Minibinder substitutions against a mycobacterial oxidase-domain protein

The target is a pyridoxamine 5'-phosphate oxidase putative domain-containing protein from Mycobacterium.

Target sequence: MPKPDIRMDAKEIDDFLSRCEIMAVGTVDADGWPTATLTHSEFHTRTLLLRLDPIDPVAVNAVARQQLCCVADEHQSYYEIRGVIVHGHPNFVDKAVRVDIERRTGFDFGKLQRDESV

Starting minibinder: MIKAFIARETNTELAARLREALEDPDDEEERRELVEEMVEELKESGLDPEDRFRLILASIGIMAPDDDDEDELLELVFVVVKVLREQ

Predicted structure:
């Protein structure tokens, strides 16, 4: 299968993250297995603020490992799925987790409708 | 508070398979099988389909190599989309 151009550019990613209210947050547990939870999120330039309880096992594990992955997505229809995958370094702040964003990967399946037939 | 994805209790063999499948570009069938297992586990959770998508991607994203291989990550997004649409 060819690699279609579904990537978002930096402006598209910023716009998307600015609208996000909910993200999935993933980490790796002590047995090496991925575990994830949903949380409310706020985007602030190069950081995310996650409304994770400091006692949440995902938050504790992510901070201890200094690694997490956050995912936001939205769907306008069955064929127009888009989202952003964020990797970053979490730290506890007052009643929340602040993520310093290291990498962002945006995808937008709506671009397939305008670039080629499938 | 949003519903949490409860990771199944794992053995290190399954975790190693997941990492190996995500790092090997030629092991596409194993990746699909692992994604299908994750989807089946989440179907029994009662979560909305939209929540399943982001939870699976977050789980795969944390396991994927976090160096230069963003093309591999996007190919995994395609696999997840295909599996969820087939369910």
């Amino acid at each position: 299968m060819p690699k279609p151009d579904i990537r978002m550019d930096a402006k598209e990613i910023d716009d998307f993250l600015s609208r996000c209210e909910i993200m999935a947050v993933g980490t790796v547990d002590a047995d090496g297995w991925p575990t994830a939870t949903l949380t409310h999120s706020e985007f602030h330039t190069r950081t995310l603020l996650l409304r994770l309880d400091p006692i949440d096992p995902v938050a504790v594990n992510a901070v201890a490992r200094q690694q997490l992955c956050c995912v936001a997505d939205e769907h306008q229809s069955y064929y127009e799925i888009r989202g952003v995958i964020v990797h970053g370094h979490p730290n506890f702040v007052d009643k929340a987790v602040r993520v310093d964003i290291e990498r962002r990967t945006g995808f937008d399946f709506g671009k397939l409708q305008r670039d080629e037939s499938v | 508070m949003i519903k949490a994805f409860i990771a199944r209790e794992t053995n290190t063999e399954l975790a190693a398979r997941l990492r190996e499948a995500l790092e090997d570009p030629d092991d596409e069938e194993e990746r699909r099988e692992l994604v299908e297992e994750m989807v089946e586990e989440l179907k029994e959770s009662g979560l909305d389909p939209e929540d399943r998508f982001r939870l699976i991607l977050a789980s795969i994203g944390i396991m994927a190599p976090d160096d230069d291989d963003e093309d591999e990550l996007l190919e995994l997004v395609f696999v997840v989309v295909k599996v969820l649409r087939e369910q």

All structures and binding outcomes here are computed predictions, not assay results.

The opening round makes T10M at a binder loop threonine with no steady target contact. With it applied, predicted binding is about the same. The methionine also finds no partner, and the starting design remains the incumbent.

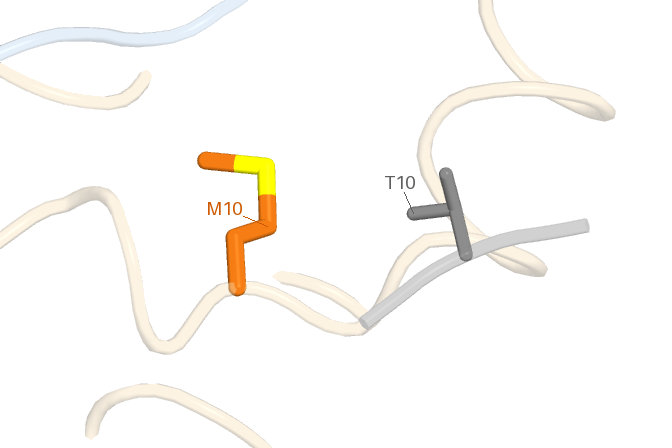
T10M with the old binder laid onto the new pose, old side chain gray and new orange, and no target residue (blue in other close-ups) near enough to draw. Throughout, dashed lines are the polar contacts of just the one model drawn; the text counts only contacts that most of the models share.

The next round combines T10D, L18A and E75D, at binder residues without steady contacts. The trio makes little difference to predicted binding and is dropped. Binder Ala18 meets target Pro34, and binder Asp75 forms a salt bridge with target Lys3, but binder Asp71 loses its own bridge to that lysine, perhaps an even trade.

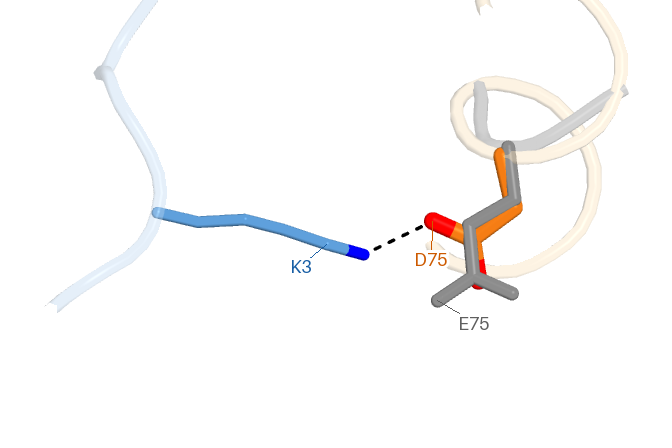
E75D with target Lys3.

L73M replaces a leucine in binder helix 4 that packs against target strand residues Ile85 and Thr105. Here predicted binding gets better, and the variant becomes the incumbent. Methionine keeps both partners and adds target His87, probably because its longer, flexible chain reaches further across the sheet.

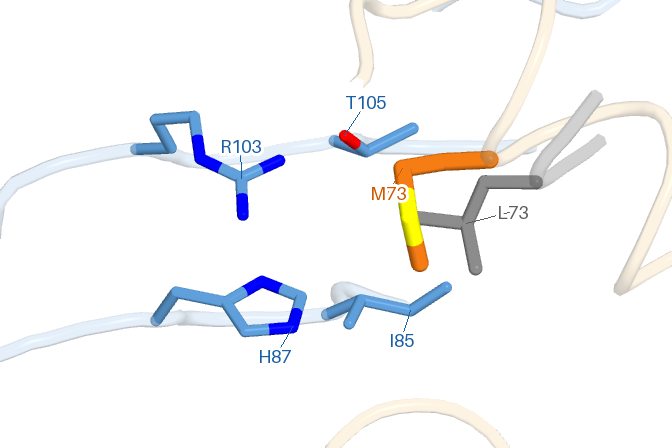
L73M with target Ile85, His87, Arg103 and Thr105.

A58P alters a helix 3 alanine resting on target Ala24 and Val71, while F78L alters a helix 4 phenylalanine against target Ile6 and Phe109. The pair makes the binder a far worse predicted partner and is discarded. The proline keeps the alanine's contacts, but the leucine loses target Ile6 and the pose shifts. Proline may distort the helix, though the smaller leucine could also contribute.

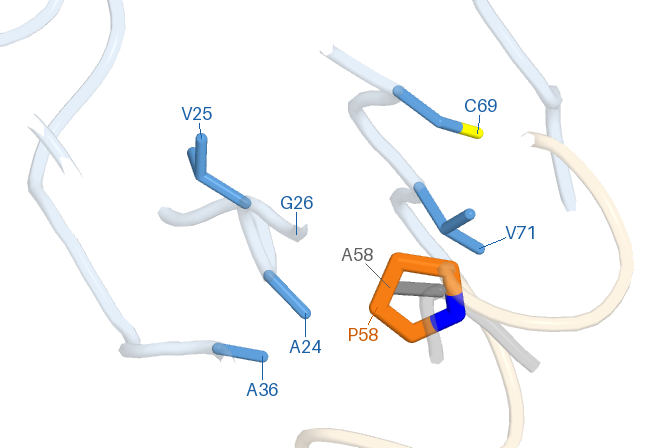
A58P with target Ala24, Gly26, Val71 and neighbors.

A58I revisits that alanine alongside D68P, at a binder loop aspartate whose backbone hydrogen-bonds to target Arg103. Predicted affinity after these substitutions is reduced, so the incumbent stays. The isoleucine trades target Ala24 for Val25, Gly26 and Cys69, while the proline loses the hydrogen bond. A stiffened loop is one possible cause.

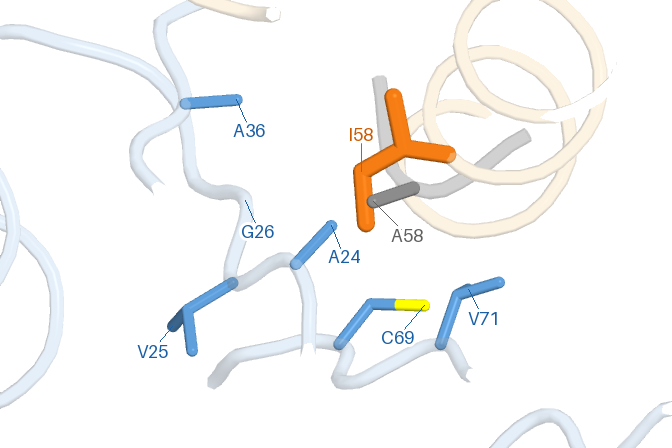
A58I with target Val25, Gly26, Cys69, Val71 and neighbors.

I62K changes a helix 3 isoleucine lying over target Gly26 to Val28 and Gln67 to Cys69. Its companion, V77M, changes a helix 4 valine against target Phe107 and Phe109. With both applied, predicted binding is greatly reduced, and neither is kept. The complex cannot be modelled reliably. Burying a lysine's charge could be costly, but either substitution might be responsible.

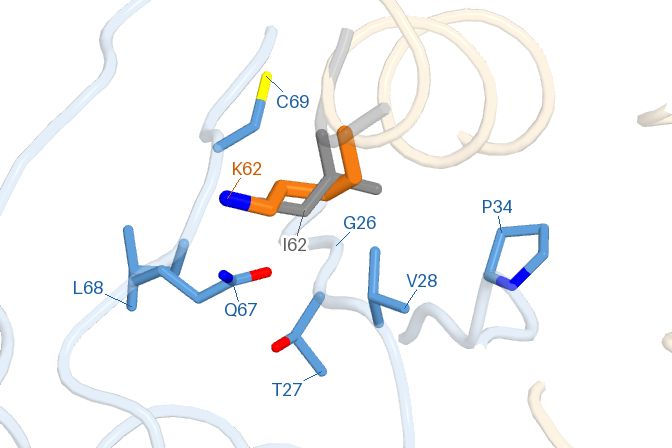
I62K with target Gly26, Val28, Cys69 and neighbors.

Consider V77M alone, at the same valine beside the target's phenylalanines. It badly hurts predicted binding and is rejected, again without a trustworthy pose. This substitution could therefore account for the previous result by itself. The site probably suits a compact, branched side chain and lacks room for methionine.

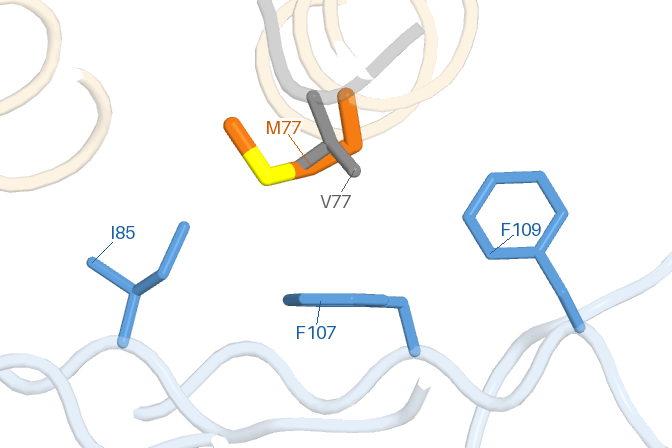
V77M with target Ile85, Phe107 and Phe109.

A58I returns with P65L and V81I. Binder Pro65 makes a backbone hydrogen bond to target Arg103, and binder Val81 packs against target Ile81 and Phe109. With this combination, predicted binding gets better, and all three enter the incumbent. In a shifted pose, binder Ile58 adds target Val25, Gly26, Ala36 and Cys69, while binder Ile81 keeps the valine's partners. Binder Leu65 covers target Thr27, Val28, Gln67 to Cys69 and His87, and adds a backbone hydrogen bond to target Gln67. Broader nonpolar packing probably helps, although the credit cannot be divided.

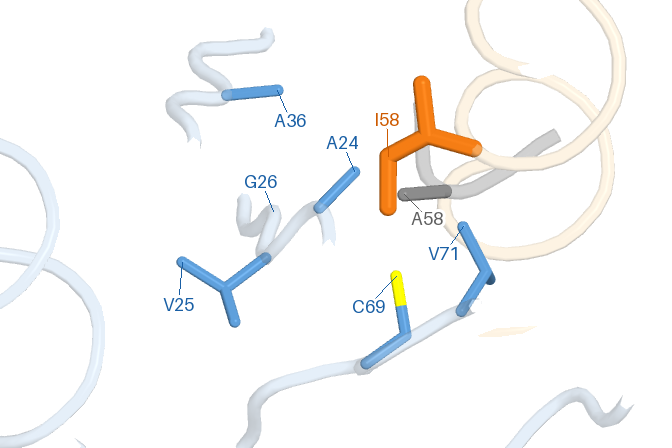
A58I with target Ala24, Gly26, Ala36, Cys69 and neighbors.

A4R, A64F and L65D follow. Binder Ala4 grazes target Thr35 to Thr37, the backbone of binder Ala64 bonds to target Arg103, and binder Leu65 covers the patch just described. The set makes the binder a worse predicted partner and is dropped. The arginine pairs with target Asp56, the phenylalanine skims target His87, and the aspartate pairs with target Arg103 but loses most of the leucine's packing. The salt bridges apparently fail to repay that loss.

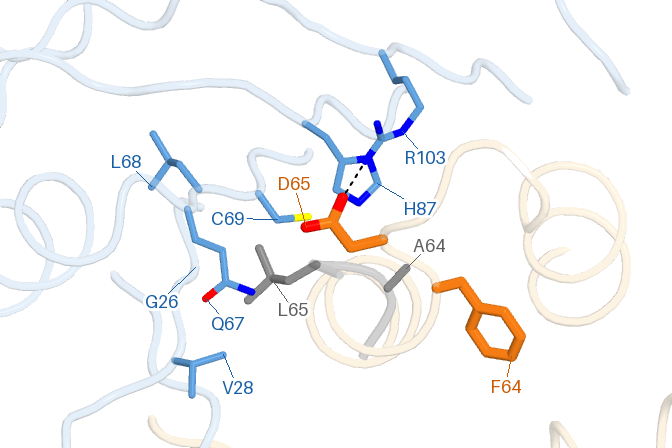
L65D and A64F with target Gln67, Cys69, His87, Arg103 and neighbors.

L57F enlarges a helix 3 leucine touching target Val71, Ile85 and Phe107, while A64M replaces the alanine bonded to target Arg103. Predicted affinity is improved, and both join the incumbent. The new ring lies against target Asp73, Ile81 and Phe107, whereas the methionine only brushes the target. Aromatic packing is the likelier contributor, though neither substitution is tried alone.

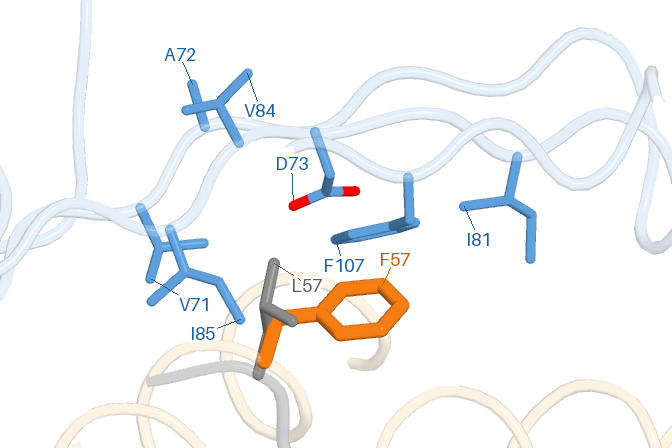
L57F with target Asp73, Ile81, Phe107 and neighbors.

T12R changes a helix 1 threonine without steady contacts, and G61A a helix 3 glycine whose backbone bonds to target His87. With these applied, predicted binding is roughly maintained, and the incumbent stands. The arginine finds no partner. The alanine keeps the bond and touches target Cys69 as binder Ile58 loses it, suggesting a simple exchange.

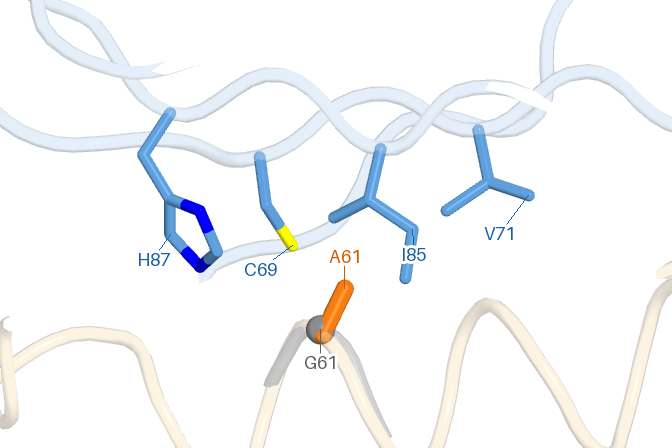
G61A with target Cys69, Val71, Ile85 and His87.

Take L18A with I81V. Binder Leu18 now rests on target Pro34, and binder Ile81 on target Phe109 and Leu112. The pair hurts predicted binding and is not kept. The alanine barely reaches the proline, and the valine loses target Leu112. Both shorter side chains probably leave useful surface uncovered in this pose.

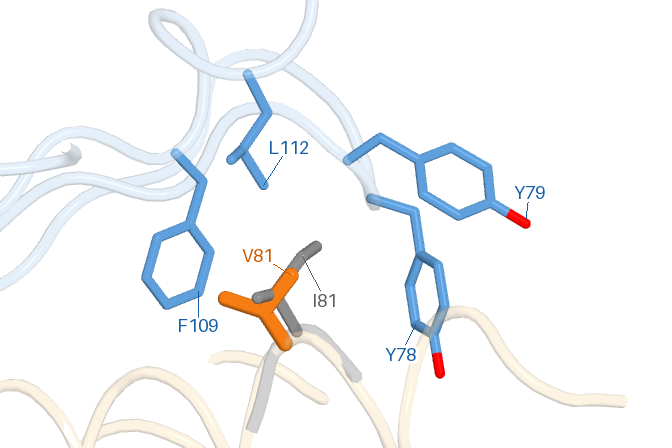
I81V with target Tyr78, Tyr79, Phe109 and Leu112.

R8M replaces a binder loop arginine that pairs with target Asp29 and packs on target Trp33. E70F replaces a helix 4 glutamate that pairs with target Arg7 and hydrogen-bonds to target Thr105. Here predicted binding gets worse, and both are dropped. The methionine loses the arginine's partners, while the phenylalanine keeps only packing. Binder Asp71 also loses its bridge to target Arg7, so lost charge pairing is a plausible cause.

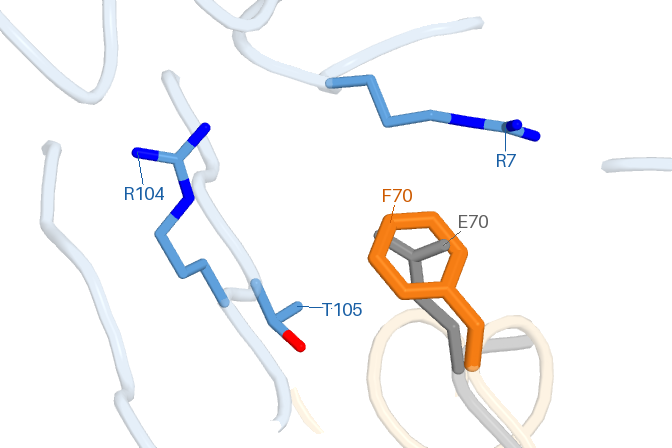
E70F with target Arg7, Arg104 and Thr105.

M1I, A16F and V80M alter binder residues that respectively graze target Leu38, pack on target Trp33 and pack on target Phe109. They make the binder a worse predicted partner and are discarded. The phenylalanine stays on the tryptophan, but the other new residues lack steady contacts, and binder Ile81 leaves target Leu112. Looser packing along helix 4 may be responsible.

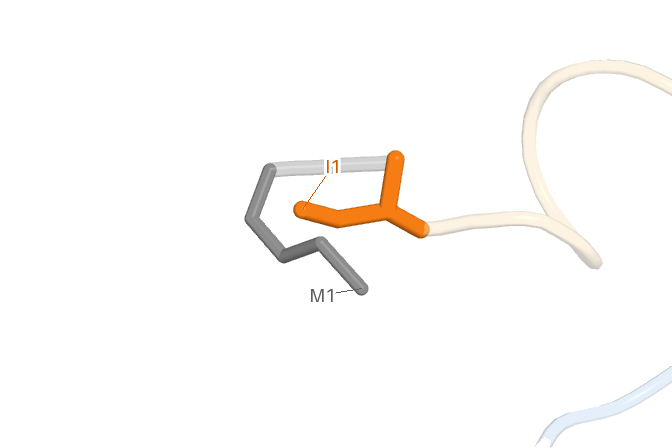
M1I with the old binder laid onto the new pose and no target residue near enough to draw.

L22Y, I60M and M73H come next. Binder Leu22 touches target Val28, binder Ile60 grazes target Ile85, and binder Met73 spans target Ile85, His87 and Thr105. Predicted affinity is sharply reduced, and the incumbent remains. The new methionine packs on target Ile85, but the tyrosine and histidine have no steady partners. These more polar, rigid rings probably fit poorly where aliphatic chains sat.

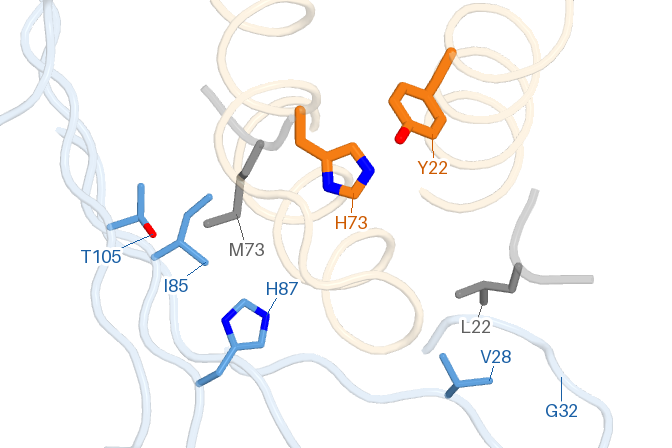
M73H and L22Y with target Val28, Gly32, Ile85, His87 and Thr105.

L18R, E70R and R85M affect the binder's leucine on target Pro34, its glutamate paired with target Arg7, and an arginine that touches target Tyr79 and pairs with target Glu116. With these applied, predicted binding is greatly reduced, and none is kept. The proline contact and both salt bridges disappear from these positions. Binder Arg70 may also be repelled by the target's nearby arginines.

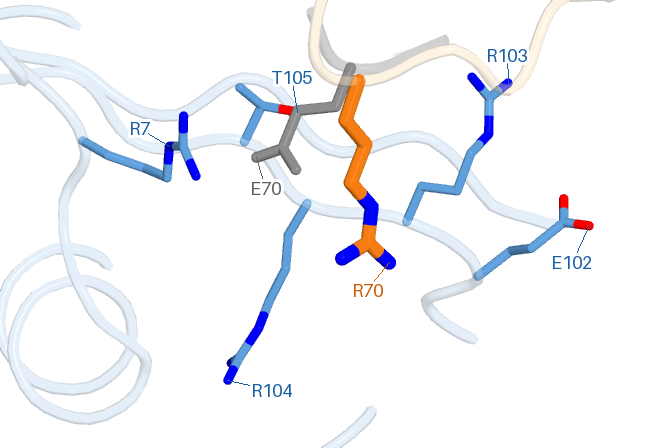
E70R with target Arg7 and Glu102 to Thr105.

Consider G61K with L74F, at the binder glycine bonded to target His87 and a helix 4 leucine against target Ile6, Arg7 and Thr105. The pair severely hurts predicted binding and is rejected. No reliable pose emerges, so crowding is only a guess: position 61 tolerates alanine but may not hold lysine, and the phenylalanine may be too bulky.

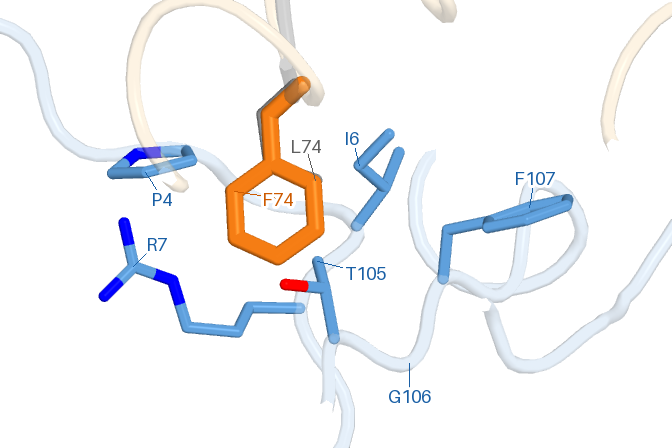
L74F laid onto the earlier design's pose, with target Ile6, Arg7, Thr105 and neighbors.

T12R now appears alone, at the threonine lacking steady contacts. Predicted binding stays about where it was, as does the incumbent. The arginine again engages nothing, consistent with a position outside the interface.

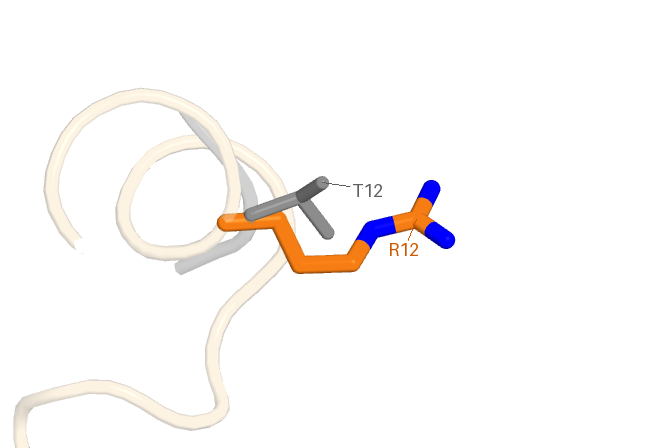
T12R, with no target residue near enough to draw.

I6A, F57L and F78Y are tried together. Binder Ile6 packs on target Pro34 and Ala36, with a backbone hydrogen bond to the latter. Binder Phe57 touches target Asp73, Ile81 and Phe107, and binder Phe78 touches target Pro4, Ile6 and Leu112. The set makes the binder a worse predicted partner and is dropped. The alanine loses the bond, the leucine regains its earlier partners, and the tyrosine retains only target Pro4. Several losses probably add up.

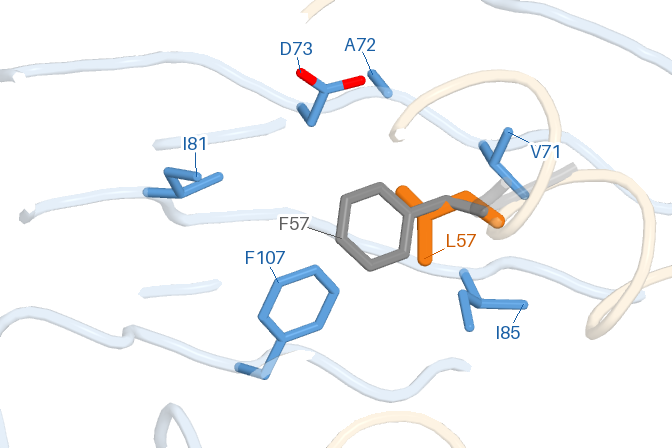
F57L with target Val71, Ile81, Ile85, Phe107 and neighbors.

The best design overall carries L57F, A58I, A64M, P65L, L73M and V81I. Its interface is modelled with confidence, and it is predicted to bind far better than the start.

Final sequence: MIKAFIARETNTELAARLREALEDPDDEEERRELVEEMVEELKESGLDPEDRFRLIFISIGIMMLDDDDEDEMLELVFVVIKVLREQ

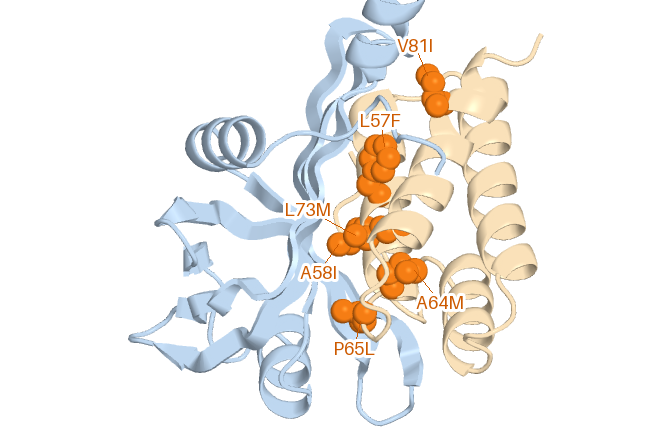
The final complex, with the target pale blue, the binder pale orange and side chains that differ from the start as orange spheres.

For this target, the predictions favor nonpolar coverage of its strands by binder helices 3 and 4 and the loop between them. On the binder, that means an aromatic ring at 57, branched aliphatic chains at 58, 62 and 65, and glycine or alanine at 61. Helix 4 does best with methionine at 73, leucine at 74, phenylalanine at 78, and valine at 77, valine at 80 and isoleucine at 81 around target Phe109. Binder Ile6 and Leu18 cover target Pro34, while binder Arg8, Glu70 and Arg85 supply charges complementary to target Asp29, Arg7 and Glu116.

The predictions argue most directly against methionine at binder position 77. Less certainly, because these substitutions come in groups, they disfavor proline at 58 or 68, charges in the packed sites, histidine at 73, and removing or reversing the paired charges. Binder positions 10 and 12 appear to offer little either way.